Student: The target is a TPM domain-containing protein from Gammaproteobacteria.

Target sequence: MTVIKRIFTNLFSGWFQLRRSFPAPLLDEISQAIGTGEAQHIGEVRFAIEARLSIVDVLAGVTSRSRAEQVFAEQGVWDTEHNSGILIYLLLAEHRVEIVADRGISRYVEQEQWDAICSRMCKHFAQGLWRQGSLEAINQVHGLLRPYLANLQVSNPNELPDQPIIL

Starting minibinder: SRLGRLLRRLFRIAGQIAALLDEIGWEVLEEAYPADDDGDEDELFRRMAGRVENPRQRRRLRRLLRRFKRTAEQILREIARLAA

The predicted pose of the binder on its target:
């Protein structure tokens, strides 16, 4: 996307799209899907939805990836005992999805596997399938975590909240 | 500052575009975005204008979008000048 298209897109798209595409009942379903799957592994999954970037960030060359890494840091996704936090980040205005995994996860799962999940999410979102794309992606994230993180047997419901972050 | 004046102009043009979309219907914008994200702003703007049936409104939209792009280009040049 060109910088000029990014400026226009982030000025005119995003906020109404957030309200329409992620109503409160869907946010509840996302929270429940995160919590249910976390019972089977020690990973801490967070889901963040950002309507749009600020124009200052667009002009500074902030990418969806660099923004996701910033959100990971700012929202404390790193704050887990086993470095087992993972962020699913959605930039609605630009139709971008990013997955940022902490060190306790990335030693077992390659970034290409997360990027494949992001690609499938984007395909669903392009068809307007916000619910299906979100819930399937969460399930796929849990599926990638189970083989490597289930054996630690650490139940910690207090490490990170399950509720989606709205930005 | 020059950058400040250009940003104020950009937001003023954006406000004029928003007001015109209130008249025409915001679906002109929303439906122009379903395409895959491989086009530039010229393609987006062409799709938007192509959805406007009224010739006067279509001409006004094209004019505002052109001024938006020109102002955005001036902002980018000014940022590059200040960084040099």
């Amino acid at each position: 996307m060109t910088v000029i298209k990014r400026i226009f897109t982030n000025l005119f798209s995003g906020w109404f799209q957030l309200r329409r595409s992620f109503p409160a009942p869907l946010l509840d379903e996302i929270s429940q899907a995160i919590g249910t799957g976390e019972a089977q592994h020690i990973g801490e999954v967070r889901f963040a939805i950002e309507a749009r970037l600020s124009i200052v960030d667009v002009l500074a060359g902030v990418t969806s990836r660099s923004r996701a890494e910033q959100v990971f840091a700012e929202q404390g996704v790193w704050d887990t005992e086993h470095n087992s936090g993972i962020l699913i980040y959605l930039l609605l205005a630009e139709h971008r999805v990013e997955i940022v995994a902490d060190r306790g996860i990335s030693r077992y799962v390659e970034q290409e596997q997360w990027d494949a999940i992001c690609s499938r999410m984007c395909k669903h979102f392009a068809q307007g399938l916000w619910r299906q794309g979100s819930l399937e992606a969460i399930n796929q994230v849990h599926g990638l975590l189970r083989p490597y993180l289930a054996n630690l047997q650490v139940s910690n419901p207090n490490e990170l909240p399950d509720q989606p972050i709205i930005l | 500052s020059r950058l400040g004046r250009l940003l104020r102009r950009l937001f003023r043009i954006a406000g004029q575009i928003a007001a015109l979309l209130d008249e025409i219907g915001w679906e002109v914008l929303e439906e122009a975005y379903p395409a895959d994200d491989d086009g530039d702003e010229d393609e987006l703007f062409r799709r938007m204008a192509g959805r406007v049936e009224n010739p006067r409104q279509r001409r006004r939209l094209r004019r505002l979008l052109r001024r938006f792009k020109r102002t955005a280009e001036q902002i980018l040049r000014e940022i590059a000048r200040l960084a040099a």

All structures and binding effects here are predicted, and none is measured.

What happens if we change the binder's Met48 to Ile, in helix 3?

Tutor: Predicted binding is unchanged. Methionine and isoleucine both rest against the target's Phe8, which seems to accept either a flexible or a branched hydrophobic neighbour here. We keep the starting design.

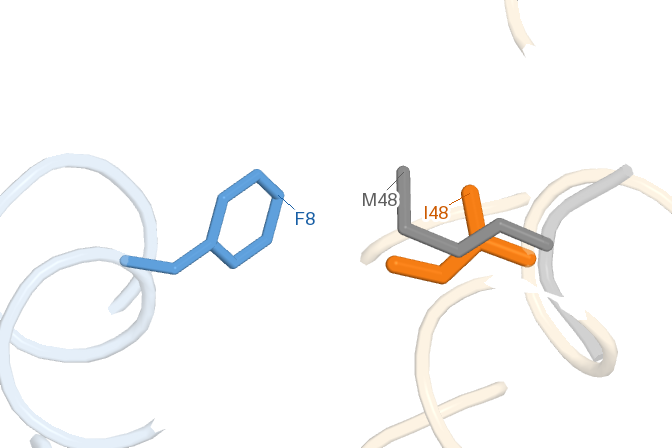
Met48 to Ile, with the old side chain in gray, the new one in orange and target Phe8 in blue. Each close-up shows one of several predicted models, with close polar atoms joined by dashes; only those that persist from model to model count as bonds in the text.

Student: What about Ile79 to Leu, in helix 4?

Tutor: Predicted affinity stays about the same. Either isomer meets the target's Leu59, preserving a nonpolar contact. Binder Ala35 also picks up target Ala126, without evident benefit, so Ile79 stays.

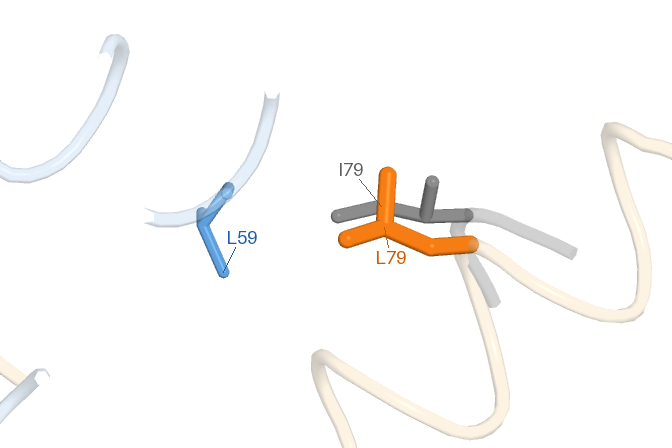
Ile79 to Leu beside target Leu59.

Student: And Asp40 to Tyr, in the loop before helix 3?

Tutor: Predicted binding is unchanged. The aspartate only grazes target Thr2 and Lys5, while the larger tyrosine settles against Thr2. That fuller contact brings no clear gain, and the variant is set aside.

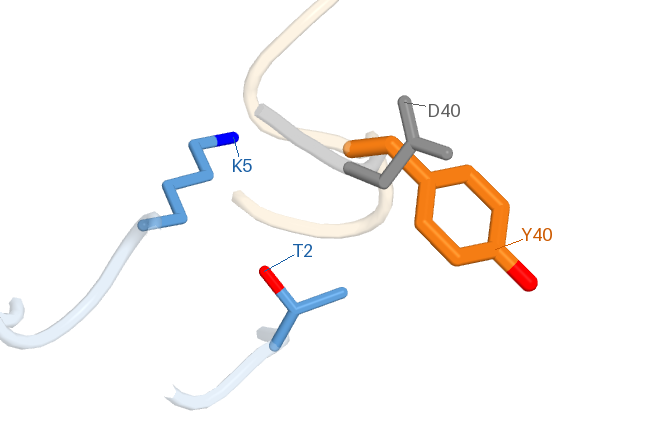
Asp40 to Tyr with target Thr2 and Lys5.

Student: How does Ala18 to Arg fare, in helix 1?

Tutor: Predicted affinity increases. Alanine hardly reaches the target's Phe12. Arginine lies against that ring and hydrogen-bonds to the backbone of target Leu11. Its long side chain probably helps by combining a hydrocarbon stem for packing with a tip that donates hydrogen bonds. This becomes the best design so far.

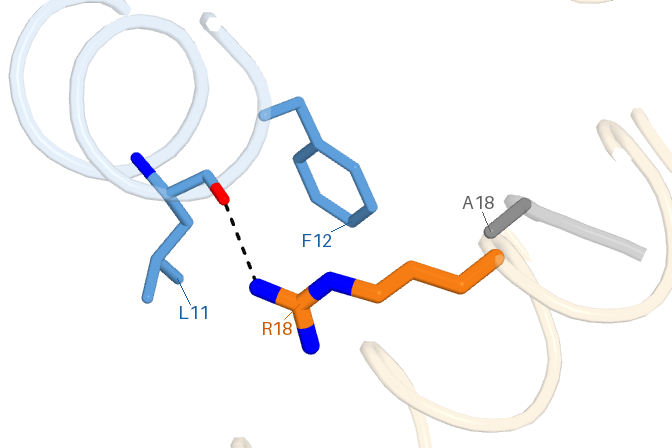
Ala18 to Arg with target Leu11 and Phe12.

Student: With Arg18 in place, what does Glu41 to Tyr do in helix 3?

Tutor: It leaves predicted affinity about level. Tyrosine keeps the contacts with target Ile4 and Lys5 and adds Phe8, but gives up glutamate's hydrogen bond to Thr2. Binder Phe45 also loses target Phe8, and binder Leu76 loses target Ile4. Gains and losses may cancel, and we retain Glu41.

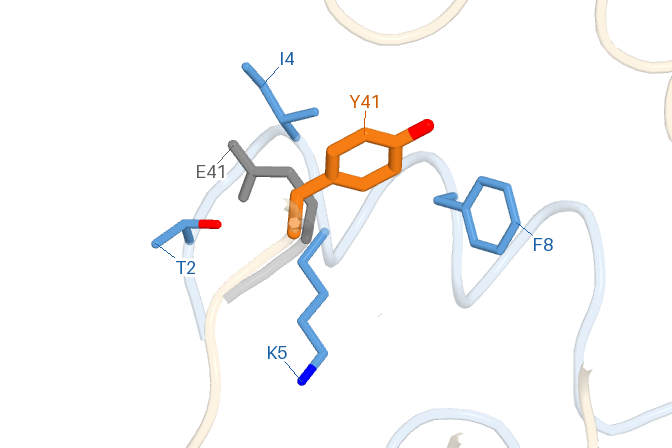
Glu41 to Tyr among target Thr2, Ile4, Lys5 and Phe8.

Student: Back in the loop, what about Gly39 to Asp?

Tutor: Predicted binding is unchanged. Both residues hydrogen-bond to target Lys5 through their own backbone, which needs no particular side chain. The added negative charge forms no salt bridge with that lysine, and the mutation is not kept.

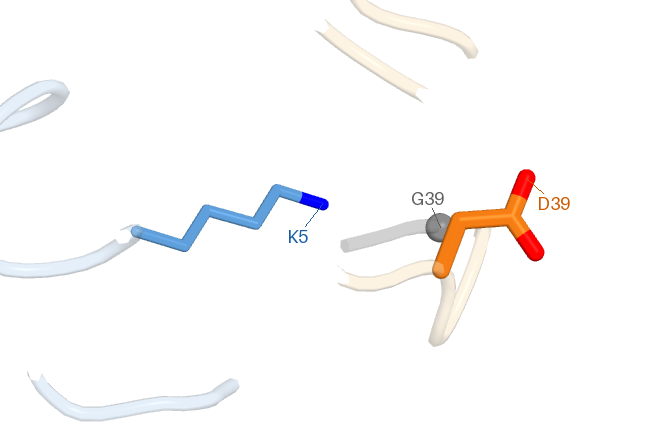
Gly39 to Asp beside target Lys5.

Student: Suppose we make two loop mutations together, Asp37 to Glu and Gly39 to Tyr?

Tutor: Predicted affinity is higher. Asp37's salt bridge to target Lys5 disappears, and Glu37 finds no stable partner, while Tyr39 keeps the backbone bond to Lys5. The gains lie nearby. Binder Tyr33 trades its hydrogen bond to target Thr9 for one to the backbone of target Ala93, and comes against Lys5. Binder Ala35 now meets target His95.

The loop may be seated more favorably, though neither mutation can take the credit alone. Both join Arg18 in the best design so far.

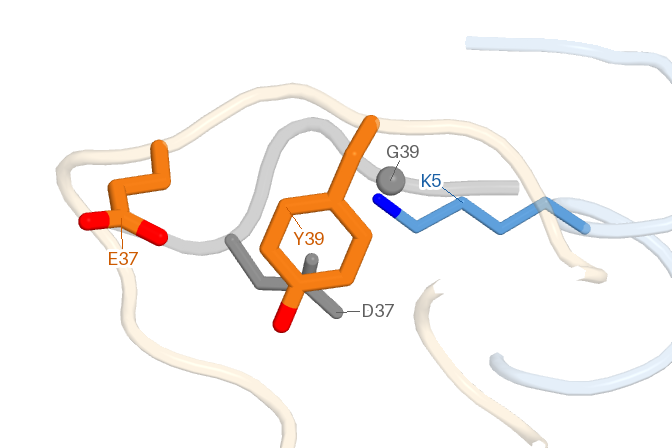
Asp37 to Glu and Gly39 to Tyr with target Lys5.

Student: What about Leu21 to Phe in helix 1, together with Phe45 to Tyr in helix 3?

Tutor: Predicted affinity decreases. Phe21 makes fuller contact with target Phe12 than leucine does, and Tyr45 stays against target Phe8. However, binder Tyr33 switches its hydrogen bond from target Ala93 back to Thr9, and binder Leu44 loses target Lys5. The extra bulk may shift the fit, but we cannot tell which mutation is responsible. Neither is kept.

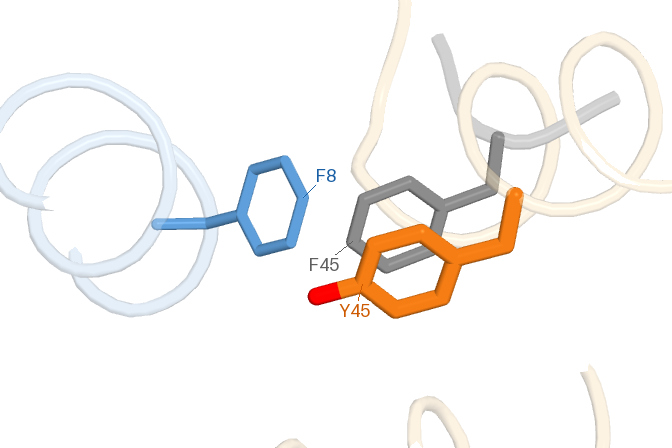
Phe45 to Tyr beside target Phe8.

Student: How about Leu76 to Met, in helix 4?

Tutor: There is little change in predicted affinity. Leucine touches target Val3 and Ile4, whereas methionine keeps only Val3. Binder Phe68 also loses contact with target Phe12. These losses appear tolerable, but Leu76 stays.

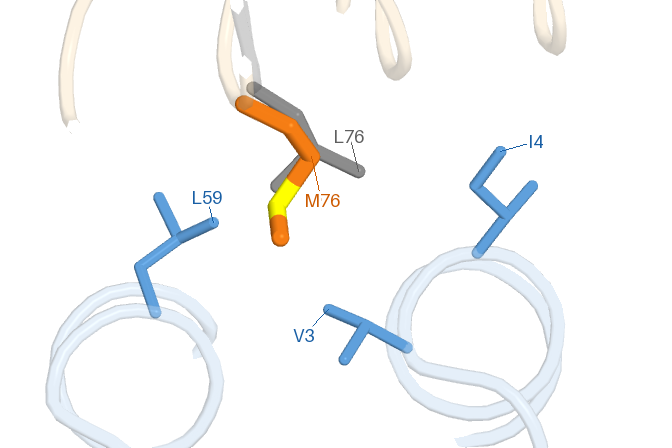
Leu76 to Met with target Val3, Ile4 and Leu59.

Student: What happens with Tyr33 to Phe, in the loop?

Tutor: Predicted binding is reduced. Tyrosine contacts target Lys5, Thr9 and His95 and hydrogen-bonds to the backbone of Ala93. Phenylalanine retains only His95, and binder Leu44 loses target Lys5, although binder Tyr39 now leans on that lysine. Since the mutation removes only a hydroxyl, that group probably helps hold the ring in place. We keep Tyr33.

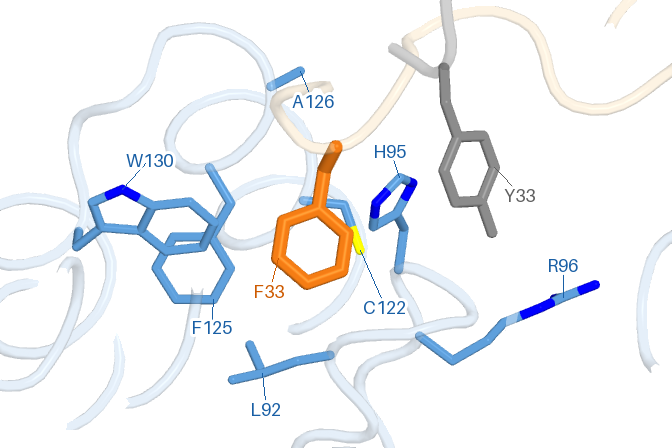
Tyr33 to Phe, with the old binder overlaid on the new pose, near target Leu92, His95, Arg96, Phe125 and Trp130.

Student: And Leu29 to Ile, in helix 2?

Tutor: Predicted affinity is lower. Leucine spans target Phe8 and Phe12, but isoleucine, which branches closer to the backbone, reaches only Phe12. Binder Tyr33 again swaps its bond from target Ala93 to Thr9, and binder Leu44 loses target Lys5. New contacts from binder Trp26 to target Phe16 and binder Tyr39 to Lys5 do not make up the difference. Shape seems to matter here, and Leu29 remains.

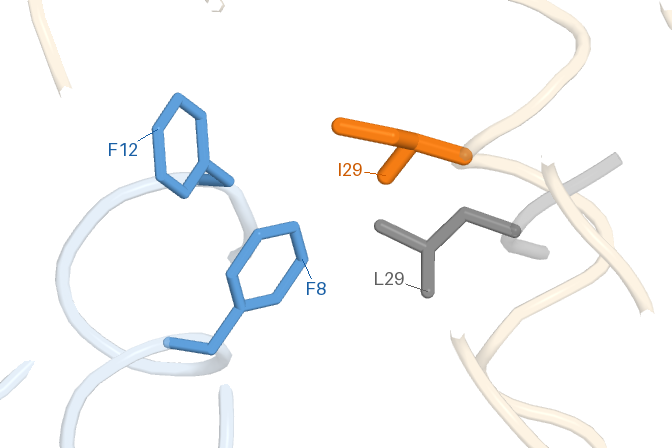
Leu29 to Ile with target Phe8 and Phe12.

Student: What does Ala35 to Trp do, in the loop?

Tutor: Predicted binding is improved. Alanine reaches just His95 and Ala126 on the target. Tryptophan keeps those, adds Leu92, Arg96, Cys122, Phe125 and Trp130, and hydrogen-bonds to His95. Its broad ring probably fills a largely hydrophobic pocket that a methyl group leaves open.

Binder Tyr33 also gains contact with target Glu94, a hydrogen bond to that residue's backbone, and a bond from its own backbone to His95. This variant is now the best design so far.

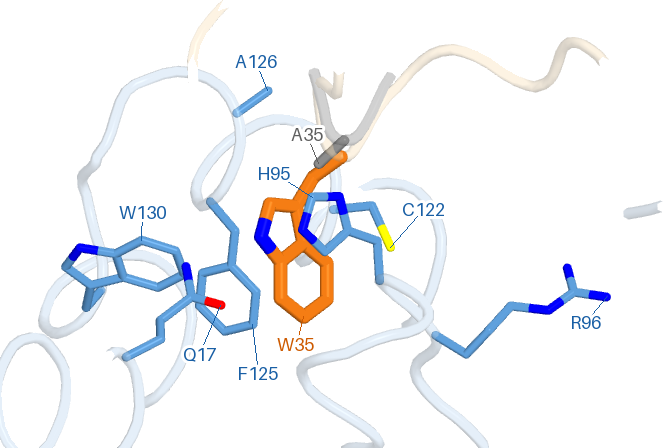
Ala35 to Trp among target Gln17, His95, Arg96, Cys122, Phe125, Ala126 and Trp130.

Student: Next door, what about Asp36 to Ala?

Tutor: Predicted affinity holds about steady. Aspartate rests against target Lys123 and Ala126, while alanine only brushes Cys122 and Ala126. Binder Tyr33 loses its newly gained interactions with target Glu94 and His95, and binder Trp35 gains a hydrogen bond to target Gln17. Either that compensates or the lost interactions contribute little. Asp36 stays.

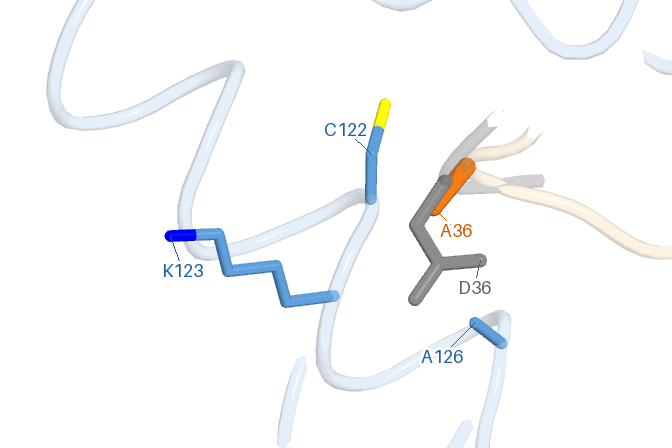
Asp36 to Ala with target Cys122, Lys123 and Ala126.

Student: Returning to helix 3, how does Glu41 to Asp fare?

Tutor: Predicted binding is unchanged. The shorter acid still hydrogen-bonds to target Thr2 and contacts Ile4 and Lys5, so glutamate's extra length seems unnecessary. Binder Leu76 loses target Ile4 at no clear cost. We stay with Glu41.

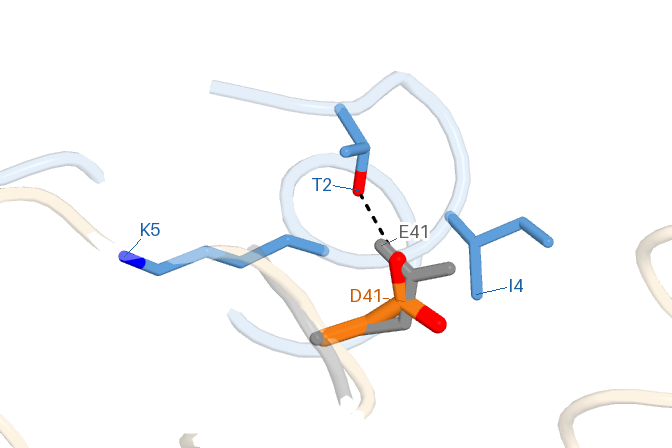
Glu41 to Asp with target Thr2, Ile4 and Lys5.

Student: And Asp40 to Glu, in the loop?

Tutor: This variant has much the same predicted affinity. Like tyrosine earlier, glutamate turns a glancing contact with target Thr2 into a fuller one, and it is not kept either. Binder Leu44 loses target Lys5 here too, which suggests that this loss alone does not explain the earlier decreases.

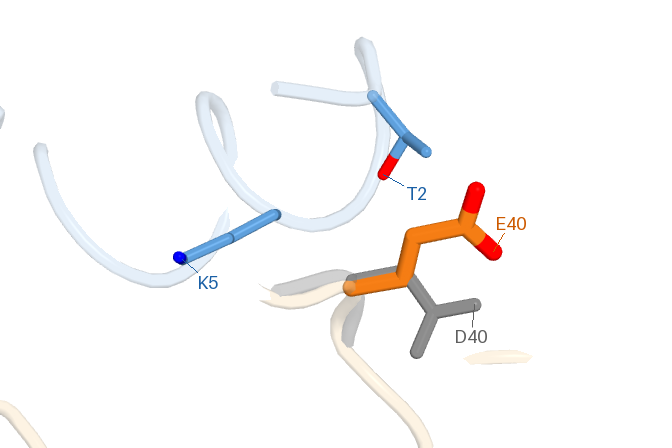
Asp40 to Glu with target Thr2 and Lys5.

Student: What about Leu10 to Phe, in helix 1?

Tutor: Predicted binding is unchanged. The ring lies against target Ile7 and Leu11, which leucine only skims, and binder Asp38 gains a salt bridge to target Lys5. Meanwhile, binder Phe11, Ala14 and Ala72 lose target Leu11, Phe12 and Ile4, respectively. The larger residue seems merely to redistribute contact, so Leu10 remains.

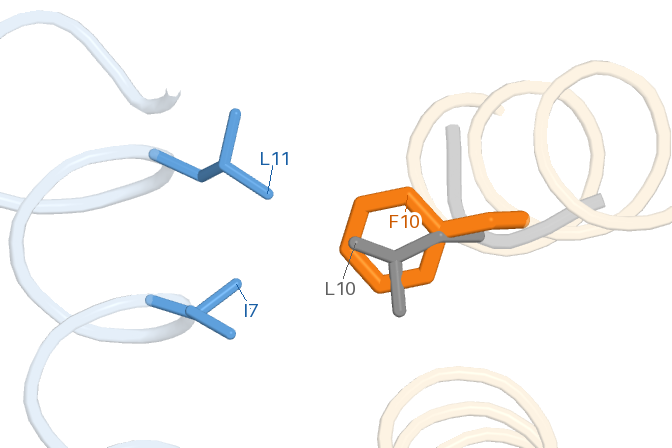
Leu10 to Phe with target Ile7 and Leu11.

Student: How does Trp26 to Phe turn out, in helix 2?

Tutor: Predicted affinity is about the same. The smaller ring nearly loses tryptophan's contact with target Phe12. Binder Ile17 gains target Phe8, while binder Asp36 loses target Lys123. The full tryptophan ring appears dispensable, but with no gain from replacing it, Trp26 stays.

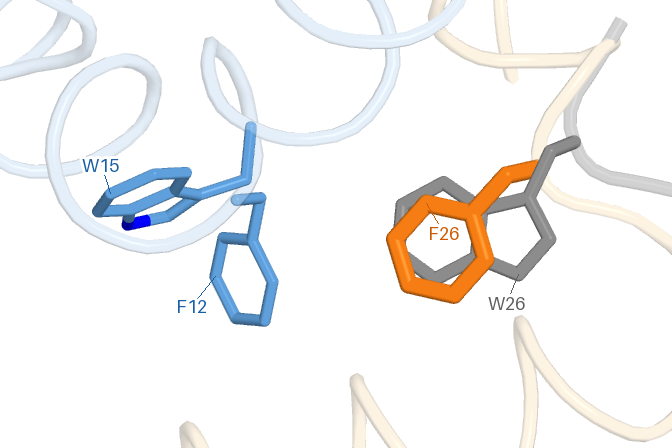
Trp26 to Phe with target Phe12 and Trp15.

Student: And Glu41 to Gln, in helix 3?

Tutor: Predicted binding is again unchanged. The neutral amide preserves the hydrogen bond to target Thr2 and the contacts with Ile4 and Lys5. A negative charge therefore seems unnecessary, even beside a lysine. Glu41 is retained.

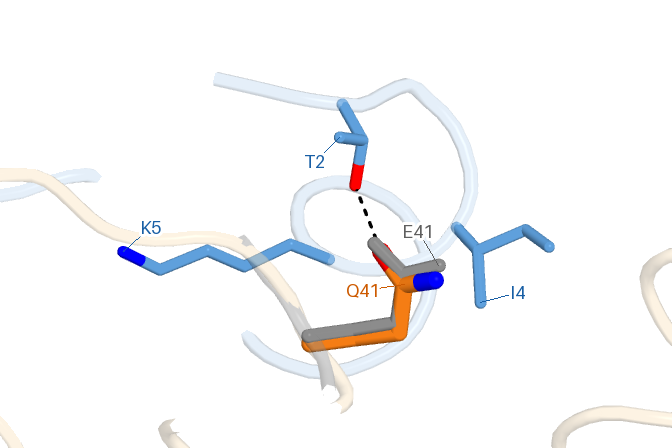
Glu41 to Gln with target Thr2, Ile4 and Lys5.

Student: Which design is best overall?

Tutor: The one combining Ala18 to Arg, Ala35 to Trp, Asp37 to Glu and Gly39 to Tyr. Its predicted affinity is far higher than the starting design's, and its interface is modelled with confidence.

Final sequence: SRLGRLLRRLFRIAGQIRALLDEIGWEVLEEAYPWDEDYDEDELFRRMAGRVENPRQRRRLRRLLRRFKRTAEQILREIARLAA

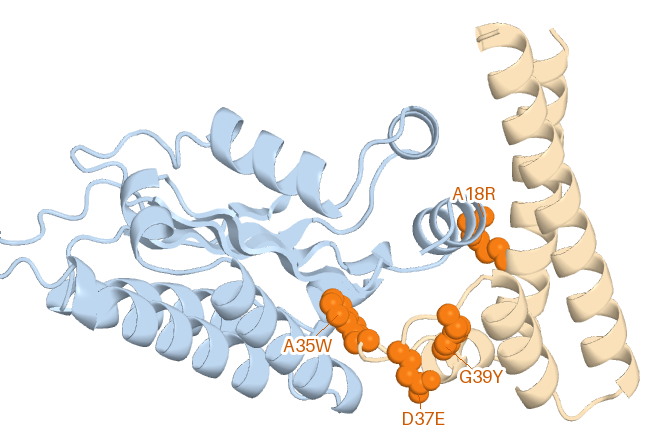
The whole final complex, with the target in pale blue, the binder in pale orange and the side chains that differ from the start as orange spheres.

Student: So what does this target want from a binder?

Tutor: The predictions favor a hydrophobic cradle around the target's N-terminal helix. Binder Leu29, Leu44, Phe45, Met48, Leu65 and Phe68 surround target Phe8, while binder Ala14, Ile17, Trp26, Leu29 and Phe68 meet target Phe12. Binder helix 4 covers target Val3, Ile4 and Leu59. Polar groups complete the fit: a long donor, arginine, at binder position 18 reaches the backbone of target Leu11, and binder Glu30 pairs with target Arg20.

In the binder's loop, they favor tryptophan at 35 for the pocket around target His95, Phe125 and Trp130, and tyrosine at 33 for bonding to the backbone of target Ala93. Binder Glu37 and Tyr39 are supported only as a pair.

Binder positions 10, 26, 36, 40, 41, 48, 76 and 79 tolerate the replacements tried, so an added contact need not raise predicted affinity. The predictions argue against removing the hydroxyl of binder Tyr33, changing Leu29 to Ile, or combining Leu21 to Phe with Phe45 to Tyr, all of which cost Tyr33 its bond to the backbone of target Ala93.